# Substitutions in a minibinder against Haemophilus influenzae MutH

The binder covers a surface of the DNA mismatch repair protein MutH where an N-terminal helix and a C-terminal helix flank a partly hydrophobic patch of strands and loops. All structures here are computed, and every statement about binding rests on an assessment of those modelled interfaces, not on measurement.

Target sequence: MIPQTLEQLLSQAQSIAGLTFGELADELHIPVPPDLKRDKGWVGMLLERALGATAGSKAEQDFSHLGVELKTLPINAEGYPLETTFVSLAPLVQNSGVKWENSHVRHKLSCVLWMPIEGSRHIPLRERHIGAPIFWKPTAEQERQLKQDWEELMDLIVLGKLDQITARIGEVMQLRPKGANSKAITKGIGKNGEVIDTLPLGFYLRKEFTAQILNAFLETKPL

Starting binder: MKALAKKLKRYKSSPISDFLFELILFAMIKDIEEEIKGATPEEAKVLKEIREELKKEYEKFKK

Modelled complex:
Amino acid sequence: MIPQTLEQLLSQAQSIAGLTFGELADELHIPVPPDLKRDKGWVGMLLERALGATAGSKAEQDFSHLGVELKTLPINAEGYPLETTFVSLAPLVQNSGVKWENSHVRHKLSCVLWMPIEGSRHIPLRERHIGAPIFWKPTAEQERQLKQDWEELMDLIVLGKLDQITARIGEVMQLRPKGANSKAITKGIGKNGEVIDTLPLGFYLRKEFTAQILNAFLETKPL
Amino acid sequence: MKALAKKLKRYKSSPISDFLFELILFAMIKDIEEEIKGATPEEAKVLKEIREELKKEYEKFKK
């Protein structure tokens, strides 16, 4: 059922909290793969099905009628994120006039429903648990950090300085190859402004940033 | 009530991580507090009792 309001979405997300992947998949009649090696997107698909995501294009939010993006967040037993979080592909060409305010990154991060999940490899996939939903919008400080990183990384892209981009650049967000396949080739800007072949790059949130999101949620305790 | 009872039974049936259990309890308490604001006096009484039971479970994580 497609949620018509944010309240309906959050209620549905709360209803699956504490289920294992196996329990939820069985309720939805979705086969569970033996592991995620060939099925890296499976957990995201499982939660999208469970929450009634519209399955729009990759450029659109998962709940575009509500303005919400769904993000799974694999964590260890202590609650620390196990992975960086993919946000969107970087526009490596035809990027004149792109500004933070109209960027895909800002759009994708404007309103996020985080779903923490058990991600430790020693837990069999069927036995991993779904956590509670965390509804999130960037604070003014978080927005400033994201904008600063985006602008720094985009400057390197626009100026044809792709060879200067490392995973160390950016305080809360970094650029990394997307797809990991050495045969994945796209177009970028070279040192002299020419179009060159290069690897596709994606914007990823650092684990420390998503860790802060999780901890801040618990610190808003009404207890 | 039925949804809450179902969730509590899940904690007893599988080894959920302490962090996720704490997170789930926190979220359930937060939701109940919002529901109390719109509840009738009779509903609010039941919700407050459930909230106190959840708070007892949550306190076990606040050593």

The binder has 63 residues in three helices. Helix 2 lays F19, L20, L23 and F26 across the patch, while helix 1 and the following loop add polar contacts. Each design is made from, and compared with, the best so far, called the reference. Substitutions always refer to the binder.

## Design 1: S17V and F19H

With S17V and F19H, predicted affinity is lower. In the reference, binder S17 hydrogen-bonds to target E118, and binder F19 rests against target I75, E78, G79 and L218. Losing the hydroxyl or making the ring more polar could each be responsible, but the new complex is too uncertain to interpret.

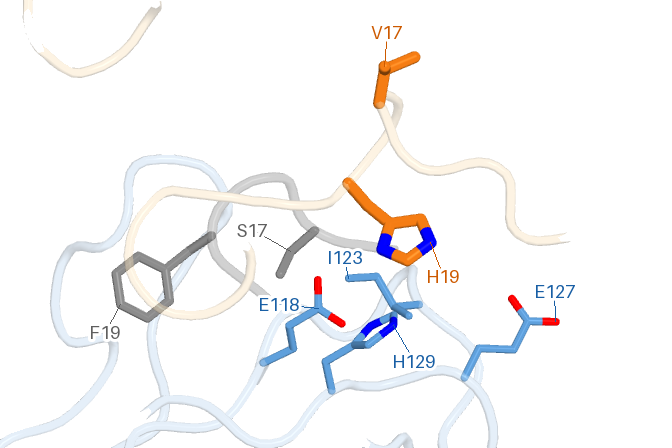
S17V and F19H near target E118, I123, E127 and H129, with the old binder laid onto the new pose; old side chains are gray, new ones orange and target residues blue. Here and below, any dashes link polar atoms that lie close in one sampled model; the text counts only contacts that most of the models share.

## Design 2: I24H and A27G

Combining I24H with A27G in helix 2 lowers predicted affinity. Binder I24 lies against target A17 and G131, whereas binder A27 only grazes MutH. The altered binder cannot be placed reliably, leaving the cause unresolved.

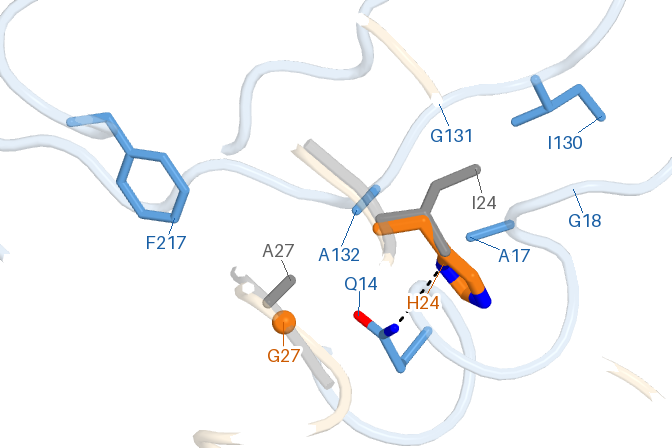
I24H and A27G beside target Q14, A17, G131, A132 and F217.

## Design 3: I16Y and L23Q

Predicted affinity is lower after I16Y and L23Q. The binder's loop residue I16 meets target H129, and its L23 sits among target P116, A132, I134, F217 and L218. A polar amide probably suits that hydrophobic site poorly, though no dependable pose emerges and the tyrosine may contribute.

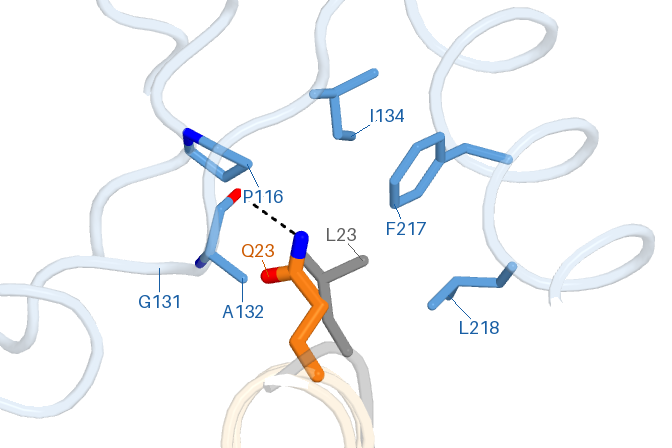
L23Q among target P116, A132, I134, F217 and L218.

## Design 4: K30L and D31Y

K30L and D31Y give higher predicted affinity and enter the reference. On helix 2, leucine settles against target F217, T220 and P222, which lysine only brushed. Tyrosine gives up aspartate's hydrogen bond to target Q14, but contacts target L10, Q14 and F217 and bonds to the P133 backbone. Both plausibly bury more nonpolar surface.

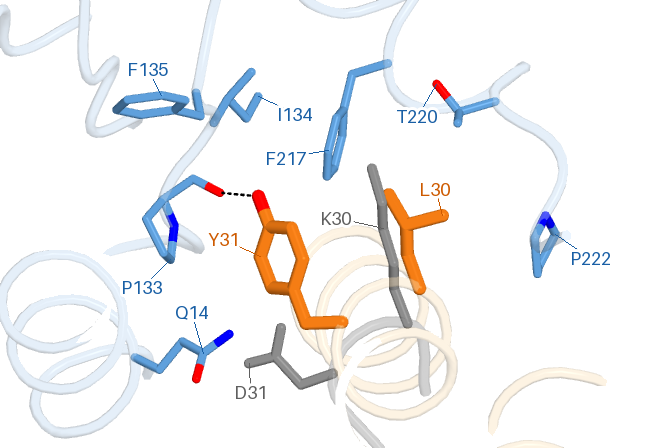
K30L and D31Y with target Q14, P133, F217, T220 and P222.

## Design 5: F26Q and A27G

With F26Q and A27G, predicted affinity is slightly higher, and both are carried forward. Glutamine keeps phenylalanine's contact with target F217 and L218 and adds hydrogen bonds to the backbone of F217 and T220, which may explain the gain. Glycine loosens the contact that alanine made with target F217.

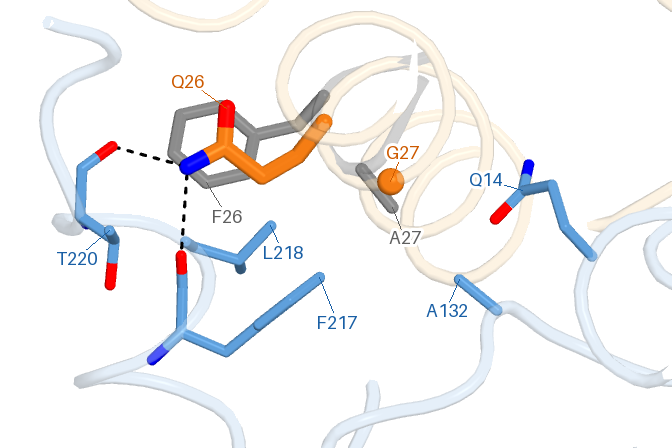
F26Q and A27G facing target Q14, A132, F217, L218 and T220.

## Design 6: Q26Y and I29W

Q26Y and I29W lower predicted affinity. Both rings reach from helix 2 to target P222, which isoleucine hardly met, but binder position 26 loses its hydrogen bond to the target F217 backbone. Binder F19 also parts from target L214. The added bulk apparently fails to repay such losses.

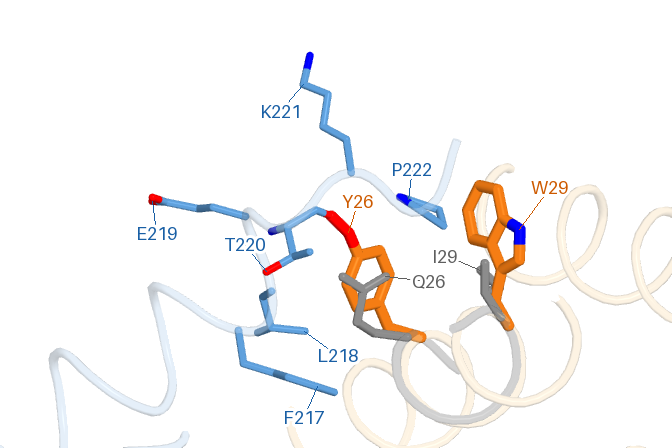
Q26Y and I29W along target F217 to P222.

## Design 7: L20Y and K55E

Predicted affinity is far lower with L20Y and K55E. Leucine contacts target E118, H129 and G131; tyrosine instead hydrogen-bonds to the backbone of target I75, I117 and E118. Binder S14 and S17 lose hydrogen bonds to MutH, suggesting that the ring displaces their loop. Position 55, on binder helix 3, remains peripheral.

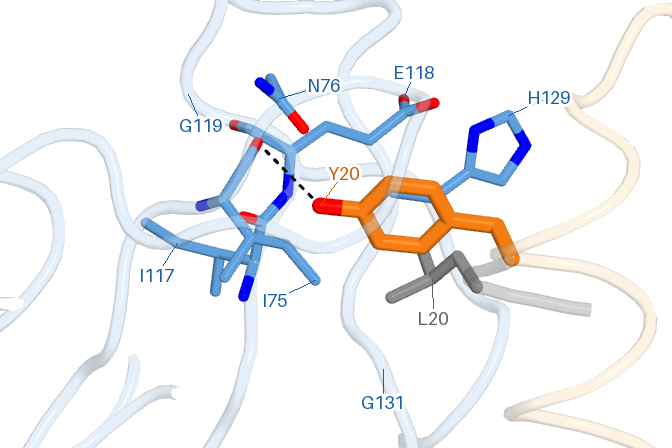
L20Y near target I75, I117, E118, H129 and G131.

## Design 8: I24D and Q26Y

Together, I24D and Q26Y yield much lower predicted affinity. Tyrosine this time preserves glutamine's backbone hydrogen bonds. Aspartate trades isoleucine's contact with target G131 for one with A132 and a hydrogen bond to Q14, while binder L30 leaves target F217. Partly burying a charge may be costly, though neither substitution is isolated.

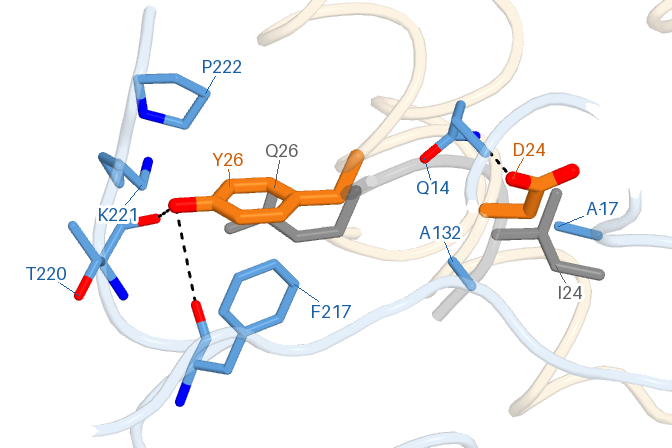
I24D and Q26Y with target Q14, A132, F217, T220 and P222.

## Design 9: L4Y and E22Q

L4Y and E22Q bring higher predicted affinity, making this the reference. Their own contacts do not explain it: position 4 on binder helix 1 has no consistent partner on MutH before or after, and position 22 on helix 2 withdraws from target L218. The effect may be indirect, since binder Y58 now rests on that leucine and binder Q26 bonds to its backbone.

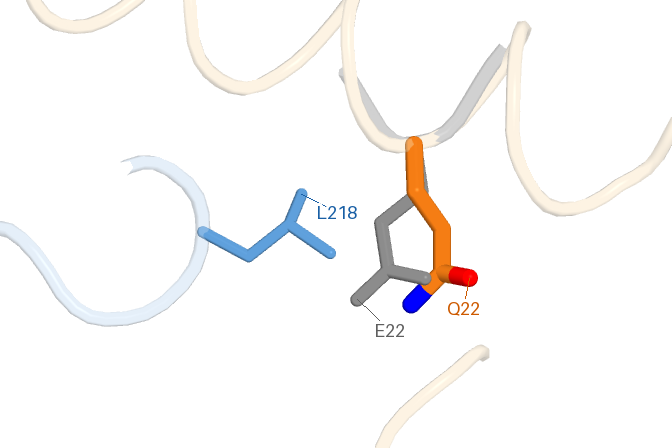
E22Q beside target L218.

## Design 10: S14A and M28W

S14A and M28W leave predicted affinity about unchanged and are not kept. In the binder loop, serine and alanine alike only skim target H129. Tryptophan on helix 2 meets target Q14 more fully than methionine, without evident benefit.

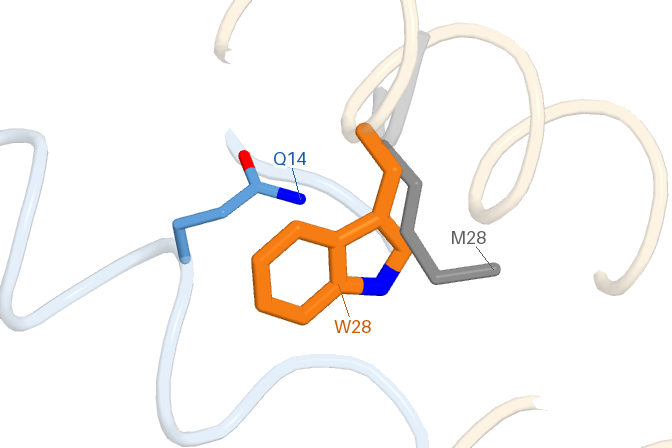
M28W beside target Q14.

## Design 11: K7L and Y58F

Predicted affinity is similar with K7L and Y58F, so the reference stands. Leucine forfeits lysine's hydrogen bond to the target Q14 backbone. Phenylalanine on helix 3 stays against target L218 but cannot bond to its backbone. Either these bonds matter little, or new contacts, such as binder R10 against target G18 and L19, compensate.

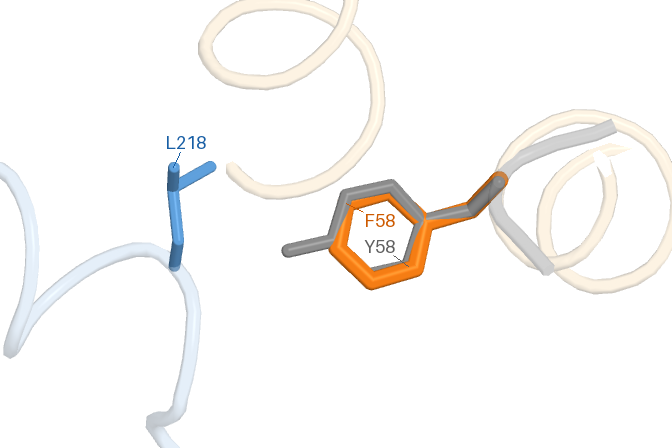
Y58F next to target L218.

## Design 12: K7L and I24Y

Pairing K7L with I24Y lowers predicted affinity. Leucine swaps the bond to target Q14 for contact with G18, and binder position 24 shifts from target G131 to A17. Binder F19 and Y58 lose contacts with MutH's C-terminal helix. Because K7L is tolerated in design 11, the bulky tyrosine is the likelier cause.

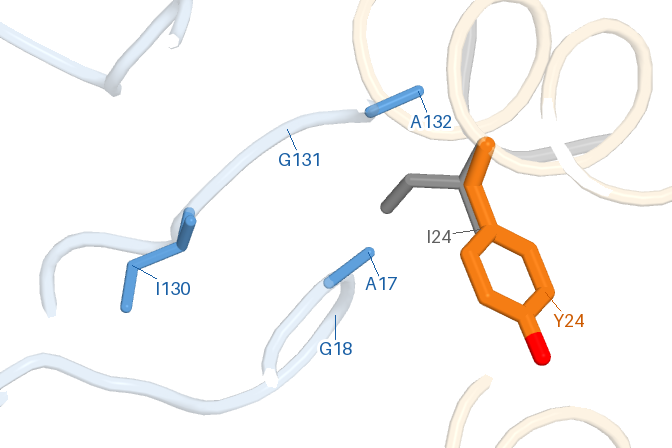
I24Y near target A17, G18, I130, G131 and A132.

## Design 13: Y31N and Y58M

After Y31N and Y58M, predicted affinity is essentially level, and neither is retained. Asparagine loses tyrosine's hold on target S11 and Q14, while methionine loses the backbone bond and most of the contact with target L218. The contacts do not explain why this costs so little.

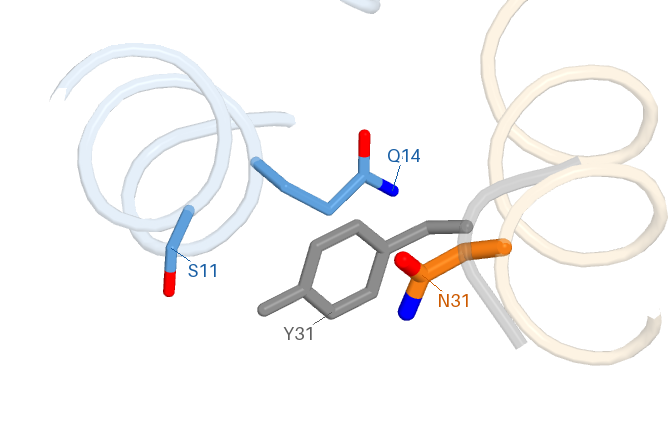
Y31N opposite target S11 and Q14.

## Design 14: I24H and E33S

Predicted affinity is higher with I24H and E33S, and both join the reference. Histidine spans target A17 and G131, where isoleucine reached only G131, and serine on helix 2 relaxes glutamate's contact with target P222. Binder S17 gains a hydrogen bond to the target A77 backbone. Binder H24 and G27 also occur together in design 2, so their effect seems to depend on the surrounding sequence.

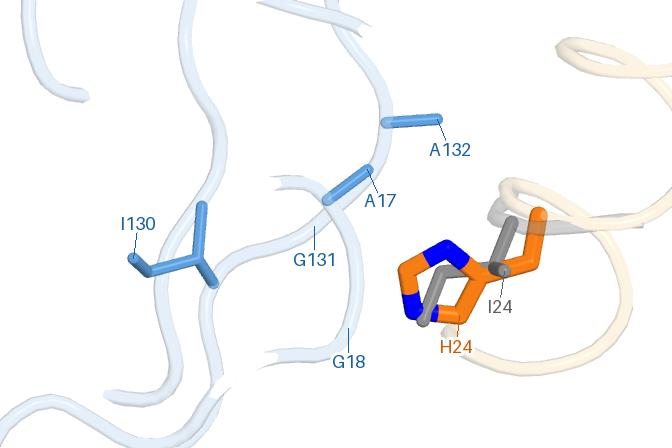
I24H near target A17, G18, I130, G131 and A132.

## Design 15: K7Q and Y11F

K7Q and Y11F, both on helix 1, make predicted affinity far lower. Glutamine keeps the bond to the target Q14 backbone, but phenylalanine lacks the hydroxyl that bonded to the target A17 backbone. Binder R10 rearranges and loses its salt bridge to target E23. Disruption of this polar network is a plausible cause.

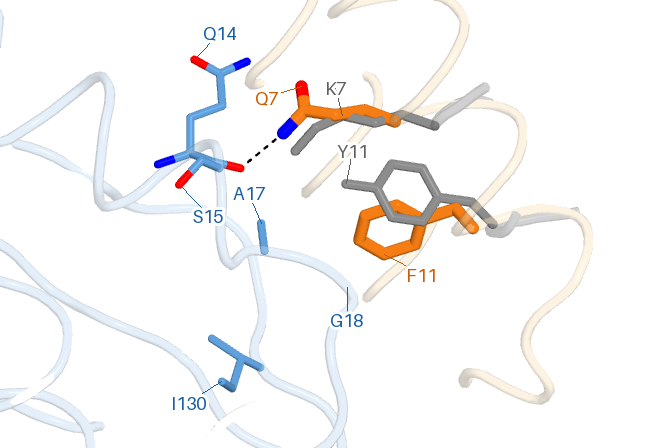
K7Q and Y11F with target Q14, S15, A17, G18 and I130.

## The final design and what MutH favors

Design 14 is the best overall, with far higher predicted affinity than the start and a confidently modelled interface. It carries L4Y, E22Q, I24H, F26Q, A27G, K30L, D31Y and E33S.

Final sequence: MKAYAKKLKRYKSSPISDFLFQLHLQGMILYISEEIKGATPEEAKVLKEIREELKKEYEKFKK

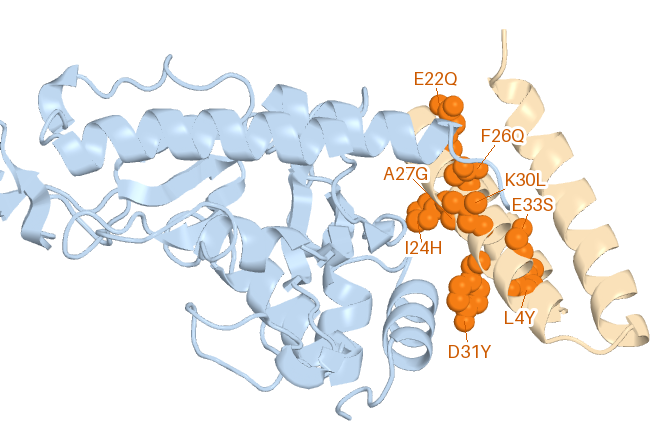
The final complex, with MutH pale blue, the binder pale orange and side chains that differ from the start as orange spheres.

Because substitutions come in pairs, preferences at single positions are inferences. The predictions favor a hydrophobic face on binder helix 2: phenylalanine at 19 against target I75 and L218, leucine at 20 against target E118 and G131, and leucines at 23 and 30 around target F217. Beside these, they favor moderately sized polar residues, with glutamine at 26 bonding to the target backbone and, in the final context, histidine at 24. On helix 1 they favor keeping binder R10 and Y11, which bond to target E23 and the A17–G18 backbone. Binder positions 14, 28, 31 and 58 appear more permissive.

The predictions argue against tyrosine at binder positions 20, 24 or 26, a negative charge at 24 and, less certainly, polar residues at 19 or 23. They favor a well-seated helix 2 over extra bulk or hydrogen bonds gained at the expense of neighboring contacts.